# A helical minibinder on the strands and loops of a phage protein

The starting design is a 93-residue helical minibinder that lays its third and fourth helices against a phage protein from Gammaproteobacteria.

Target sequence: MNQSTINETIRSHIAKFAKQEGLKVAWPNMPFNDINDPYLQLHIMPATTQNIGLSLDMPIFRGVIQVNVVGKSGSGDSPLTGIADRLSEYLSNGLSWTDCLYLNDEPSIFPAIQDGANYTIPIRTAYRCDTIR

Starting binder sequence: SEALLREFIRRLLEAIDRLGNPRMRRVLRRLLRELERELRAAPEITEEVVKEAFKAFMRRLNRAYHEAGIPPPGELYDAMAQIAEEYIEAINN

Modelled complex:
Amino acid sequence: MNQSTINETIRSHIAKFAKQEGLKVAWPNMPFNDINDPYLQLHIMPATTQNIGLSLDMPIFRGVIQVNVVGKSGSGDSPLTGIADRLSEYLSNGLSWTDCLYLNDEPSIFPAIQDGANYTIPIRTAYRCDTIR
Amino acid sequence: SEALLREFIRRLLEAIDRLGNPRMRRVLRRLLRELERELRAAPEITEEVVKEAFKAFMRRLNRAYHEAGIPPPGELYDAMAQIAEEYIEAINN
């Protein structure tokens, strides 16, 4: 397990939620045409990798996951808050994808960001991967 | 030495009982007995033998938590890895 595999696992999980909700995802470093319908943005922010016990080669990967629920300003916020609530439940603390990769924080819904064109509700949580090489 | 092995197993058991989810205690204690058995079966307990046996134990522990739908407590993982590192240092001295 490495950071690339961690990223793909998290992306697949978010893509599944998006498919269930009928939402598009604006992937990092991928073309995305702006749309009027709500959509998701995923940001994976790796933190310091810690290696416990120099001789054991058991690195710990940690980081922050932020998923933005994005919609057009002036469309009302009720649909976006509903998506955010369901996404928060979908990203429950303790969710695990493999025997070493799991969410290890309660998801937090942050205050919406409004910039005239877009209304964005950020949801944050954290992951931890206890690798054994 | 026999004393070092007993202390290693004792410290891991204490960590499991103190930091492990109570629902996992029986399973983790079984995995710990498997680790002890593996070490005692080795012709010589070397650093490499300990590393491989401990990693196998940690893989089984991670799988047990995953199958139970319970995230491994980070403190338990950290404590057991530190205990293993200290044991390796002790057997090398």

All structures and effects on binding described here are computed, not measured.

On binder helix 3, K51, F54, K55, M58 and R59 spread across the target's S55, L56, M58 and I132, while H66 reaches the target loop around S96 and D99. The binder's P71 and P72, between the helices, rest against target Y102. On helix 4, Y77 lies against target M58 and D130, D78 forms a salt bridge with target R128, and A81 meets target I52.

Each new design is compared with the baseline, the best design up to that point.

## The connecting loop and the flanking helices

P72→L is predicted to be tolerated, with no gain, and the baseline stays as it is. Leucine rests on target Y102 as proline did and adds a backbone hydrogen bond to it. The rigid proline ring appears dispensable here.

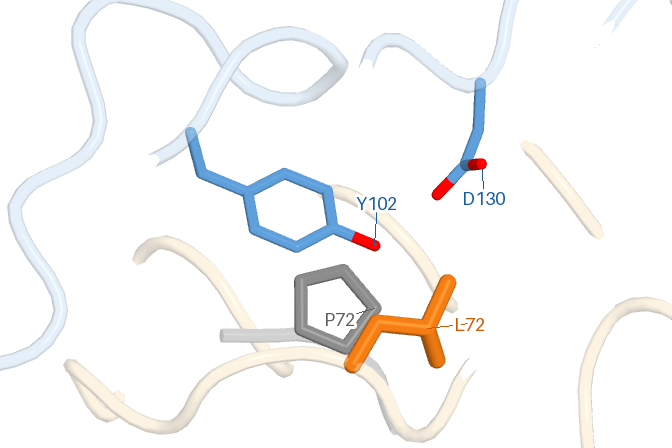
P72→L beside target Y102 and D130, with the old side chain in gray, the new one in orange and target residues in blue. The close-ups each come from a single predicted structure, whose polar contacts are dashed; the text goes by what most predictions agree on, which may be fewer bonds.

With Y77→D, the modelled interface deteriorates severely, and the change is dropped. Tyrosine covers target M58 and D130 and hydrogen-bonds to the backbone of target T131, whereas the aspartate design cannot be placed reliably. A short acid probably leaves the methionine uncovered and repels D130.

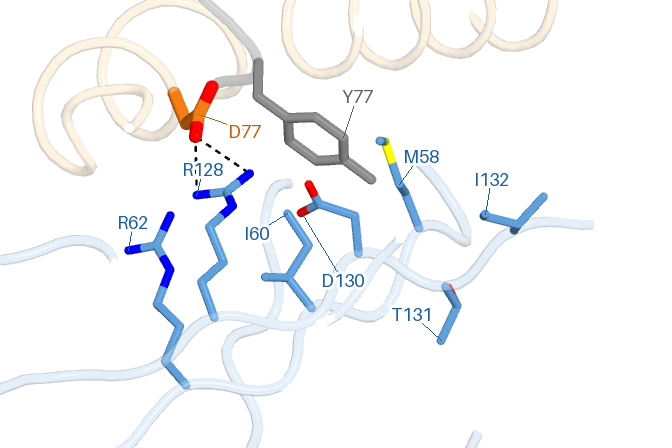
Y77→D among target M58, I60, R128 and D130.

K51→L ranks level with the baseline and is not kept. The lysine's contact and hydrogen bond with target S55 give way to leucine packing against target L56. Elsewhere, target I52 exchanges binder D78 for Y77 as a partner, and binder E85 loses its bond to S55. Polar and nonpolar contacts seem to trade evenly at this edge.

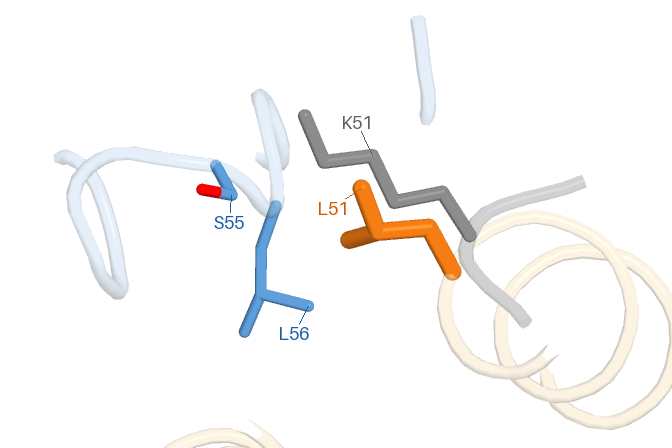
K51→L next to target S55 and L56.

F54→E is predicted to be highly damaging and is discarded. Phenylalanine spans target L56 and M58, but with glutamate no dependable binding arrangement emerges. The likely cause is the cost of burying a charge against two hydrophobic side chains.

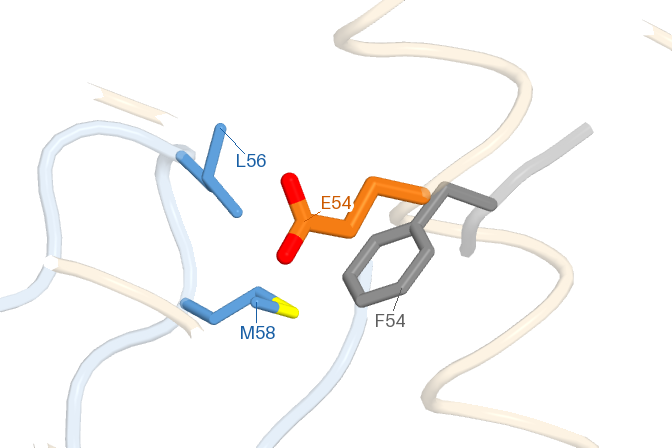
F54→E facing target L56 and M58.

G74→P ranks higher and becomes the baseline. Glycine only grazes target R128, while proline packs against it. Binder K55 also gains target M58, although N62 leaves target D99 and Y77 loses its bond to target T131. Proline suits the start of a helix, so it may both stiffen helix 4 and add contact surface.

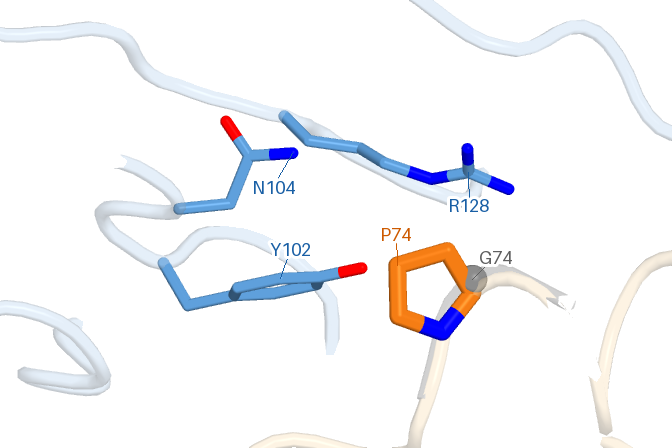
G74→P near target Y102, N104 and R128.

## Around target I52, S55 and I132

Together, E47→R, E85→M and I88→E are inferior by the score, and none is retained. R47 and E88 form hydrogen bonds to target S55, which their predecessors hardly reach. M85 gives up the glutamate's bond to that serine, and binder K55 loses target M58. Bonds at an exposed edge compete with water and may be worth little, but the three effects cannot be separated.

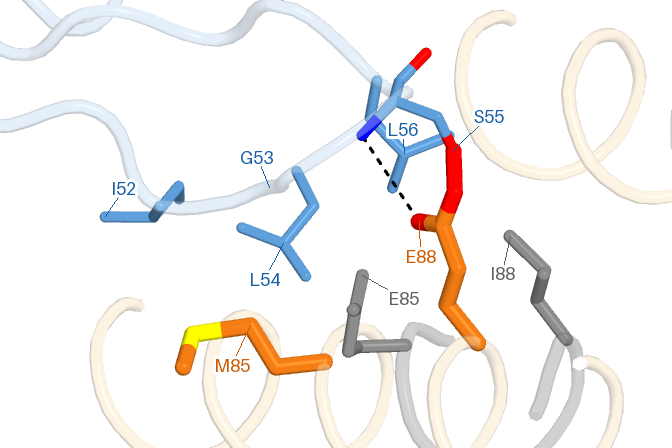
E85→M and I88→E along target I52, G53, S55 and L56.

Predicted affinity falls with A81→E, so alanine stays. Alanine sits against target I52, whereas glutamate reaches to target M58, which binder Y77 no longer contacts. Binder N62 recovers target D99, but this does not compensate. The longer, charged side chain seems to intrude on the tyrosine's hydrophobic site.

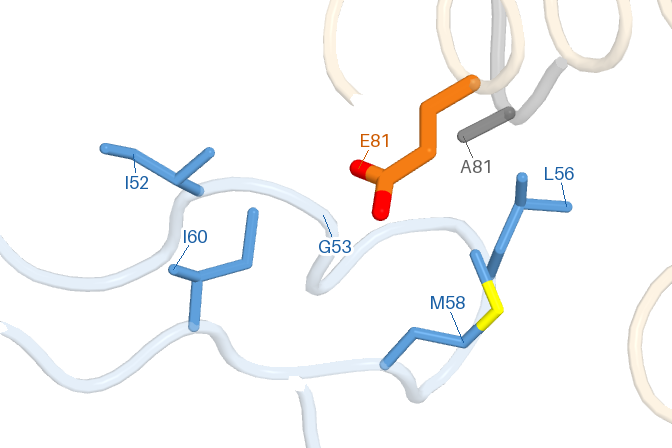
A81→E among target I52, L56, M58 and I60.

The combination of N62→Q, E67→R and E85→A is predicted to be advantageous, and all three enter the baseline. Where asparagine makes only glancing contact, Q62 packs against target D99 and I132 and hydrogen-bonds to the backbone of target D130. Position 67 has no lasting contact before or after, and A85 forfeits the bond to target S55. Binder K55 gains packing and a hydrogen bond with target L56, and Y77 adds target I60. Glutamine's extra reach is a plausible explanation, though it is never tested alone.

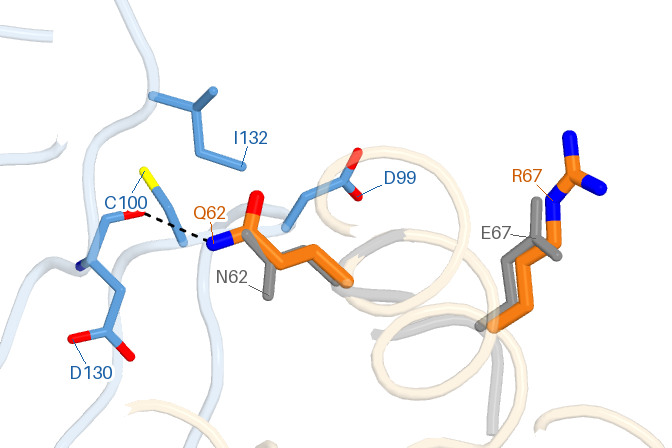
N62→Q and E67→R, with target D99, D130 and I132.

## On and behind the face that meets target M58

L61→M is superior by the score and is carried forward. Neither side chain makes sustained contact with the target, so the contacts do not explain the gain. An effect on the binder's internal packing is possible.

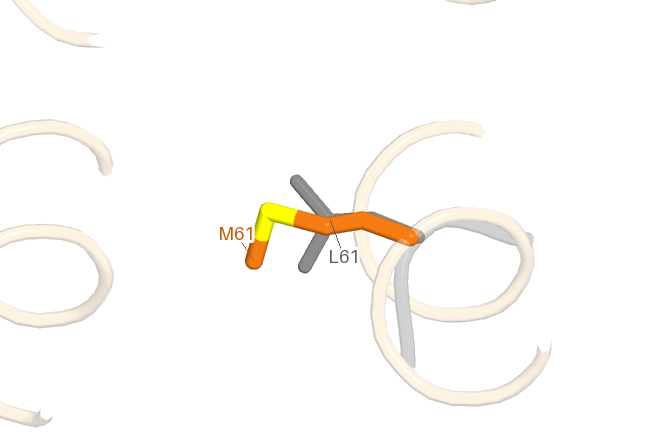
L61→M, with no target residue close enough to be drawn.

Y77→F ranks lower, and tyrosine remains. Both rings lie against target M58, I60 and D130, so the contacts offer no clear reason. The hydroxyl may suit the polar surroundings of D130, even without a persistent hydrogen bond.

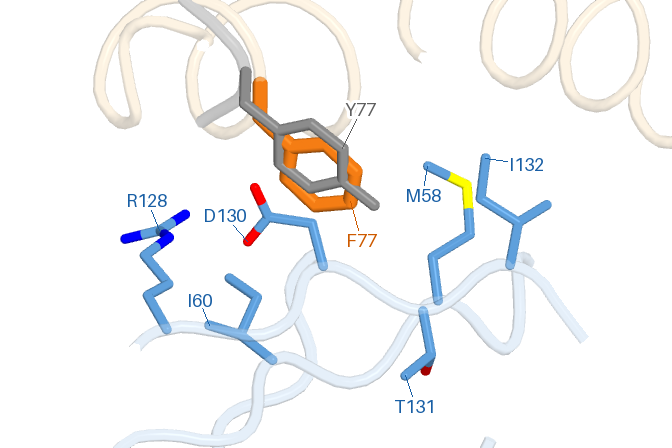
Y77→F beside target M58, I60, D130 and T131.

Predicted affinity drops steeply with F54→L, which is rejected. Leucine keeps target L56 but loses target M58. Binder K55 also lets go of L56, and Y77 of target M58. Hydrophobicity alone thus seems insufficient: the broad ring appears to bridge both target residues and support its neighbors' contacts.

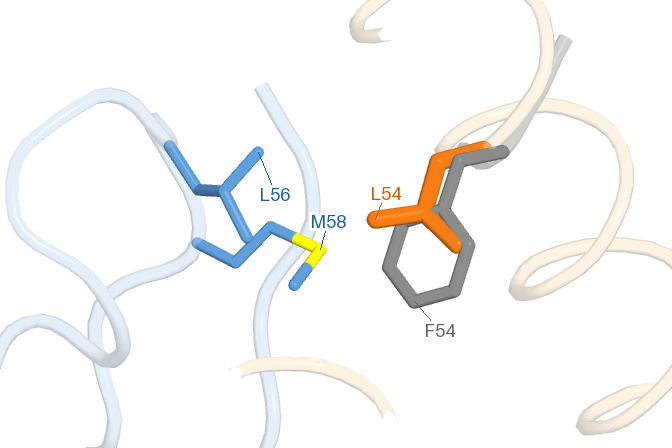
F54→L against target L56 and M58.

A design with A81→E, Q82→N and A85→K ranks far lower and is set aside. E81 extends beyond target I52 to target M58, N82 stays as peripheral as the glutamine, and K85 newly packs against I52. On helix 3, K51 loses its packing against target S55, and K55 its hold on target L56. Larger side chains may be wedging the binder away. A81→E is unfavorable by itself on an earlier baseline, but its share here is unknown.

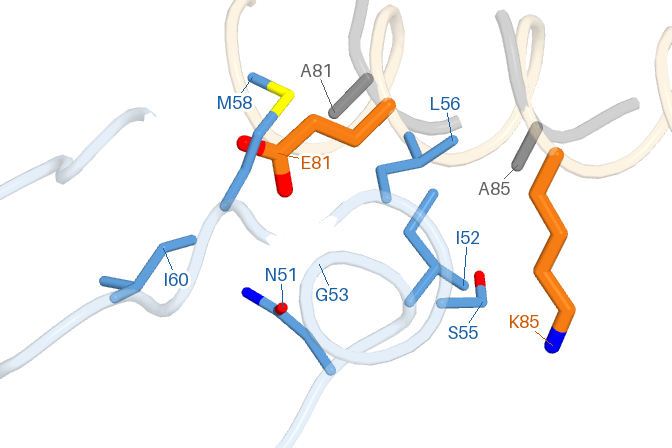
A81→E and A85→K around target I52, S55, L56 and M58.

The modelled interface deteriorates sharply under K55→Y, R59→I and I88→T, leaving the baseline in place. Y55 retains target M58 and I132 but abandons target L56 for R133 and the backbone of D57. I59 meets target I132 as arginine did, and T88 adds a hydrogen bond to target S55. Binder A85 picks up target L56 while F54 loses it. A weaker grip on that leucine could be responsible, though no single change can be blamed.

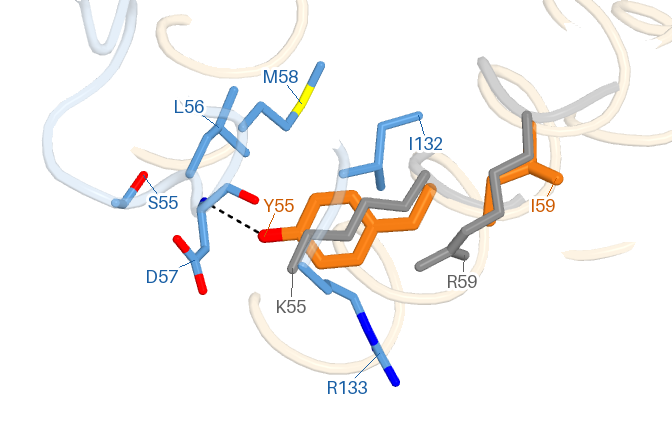
K55→Y and R59→I near target L56, D57, M58, I132 and R133.

## From the loop to the center of the interface

G69→R, I70→V and P71→R are jointly predicted to be damaging and are not adopted. Positions 69 and 70 remain clear of the target. R71 keeps target Y102 but loses the proline's contact with target G94, while binder P72 gains Y102. Replacing both a glycine and a proline may disturb the shape of the turn.

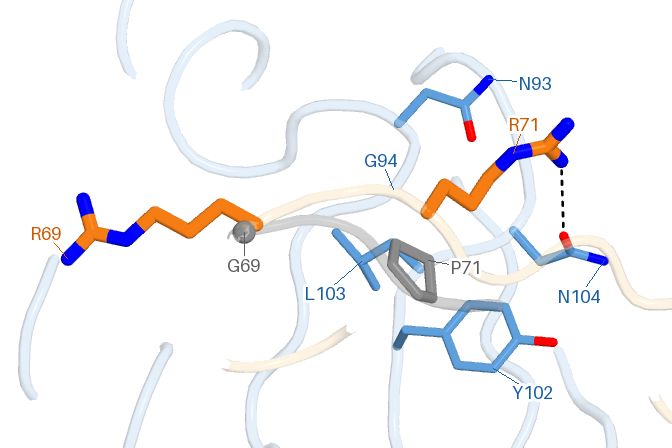
G69→R and P71→R, with target N93, G94, Y102 and N104.

K55→F is inferior by the score, so lysine is retained. The ring packs against the same target residues, L56, M58 and I132, but cannot hydrogen-bond to the L56 backbone, and binder F54 loses L56. Farther off, R63 and H66 gain target D99 and W97, and P71 shifts from target G94 to L95. Both aromatics tried at position 55 accompany the same losses at L56, suggesting that a slender chain with a polar tip fits better.

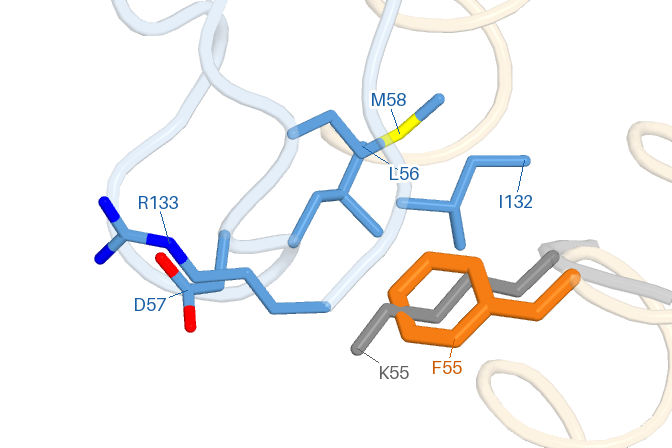
K55→F among target L56, M58 and I132.

With F54→L, R59→F and H66→R, predicted affinity falls drastically, and the baseline stands. The original residues cover target L56 and M58, I132, and S96, T98 and D99, respectively, but the new design finds no reliable placement. F54→L is already very costly alone. Losing the histidine's hydrogen bond to S96 may add to that, although the other two changes are not isolated.

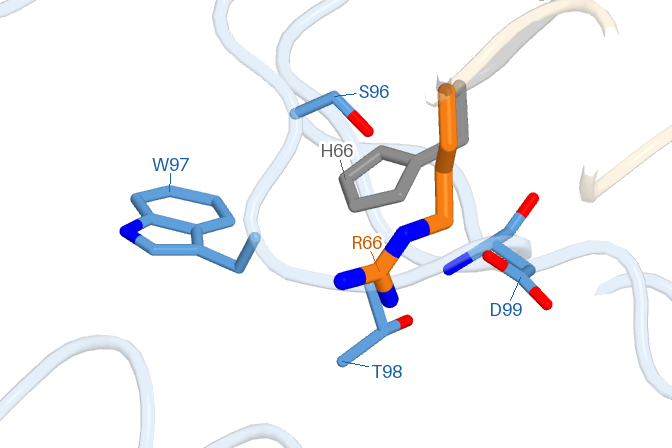
H66→R, laid onto the earlier design's pose, beside target S96, W97, T98 and D99.

Y77→R is predicted to be severely damaging and is also left behind. Arginine forms a salt bridge with target D130 and hydrogen bonds to the target backbone at M58 and T131. However, it loses target I60 and brings positive charge close to target R128. Binder A81 loses target I52, while R63 and P72 gain target D99 and Y102. Repulsion and poorer hydrophobic cover probably outweigh the added bonds.

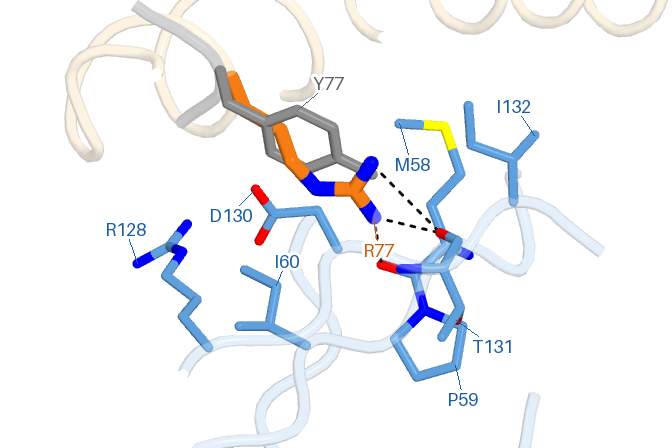
Y77→R among target M58, I60, R128, D130 and T131.

## The final complex

The best design carries L61→M, N62→Q, E67→R, G74→P and E85→A. It ranks far higher than the start, and its interface is predicted with confidence. The model also shows binder R63 in a salt bridge with target D99, and A84 against target L56.

Final binder sequence: SEALLREFIRRLLEAIDRLGNPRMRRVLRRLLRELERELRAAPEITEEVVKEAFKAFMRRMQRAYHRAGIPPPPELYDAMAQIAAEYIEAINN

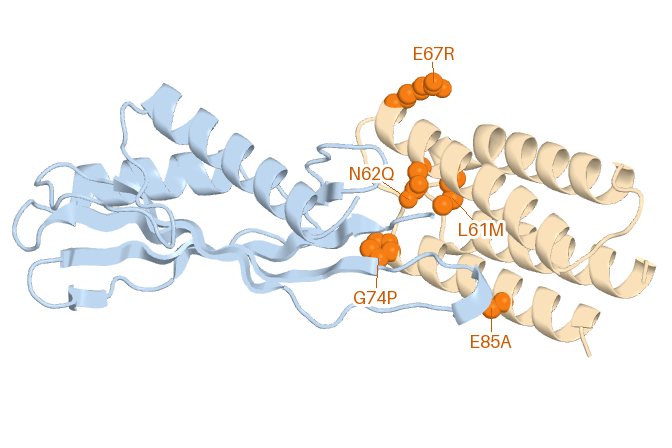
The whole final complex, with the target in pale blue, the binder in pale orange and side chains that differ from the start as orange spheres.

## What this target wants from a binder

The predictions favor two aromatic anchors on the binder: F54 across target L56 and M58, and Y77 against target M58, I60 and D130. Beside them they favor lysine at 55, which combines packing with a backbone hydrogen bond, and a small alanine at 81 against target I52. Proline at 74, facing target R128, and methionine at 61, away from the target, each raise predicted affinity. Q62 and A85 are supported only as part of a group, while positions 51 and 72 accept leucine.

The predictions disfavor charge at positions 54, 77 and 81, an aromatic ring at 55, and even conservative replacement of either anchor. In these models, extra hydrogen bonds and salt bridges do not make up for disturbed packing around target L56, M58 and I60.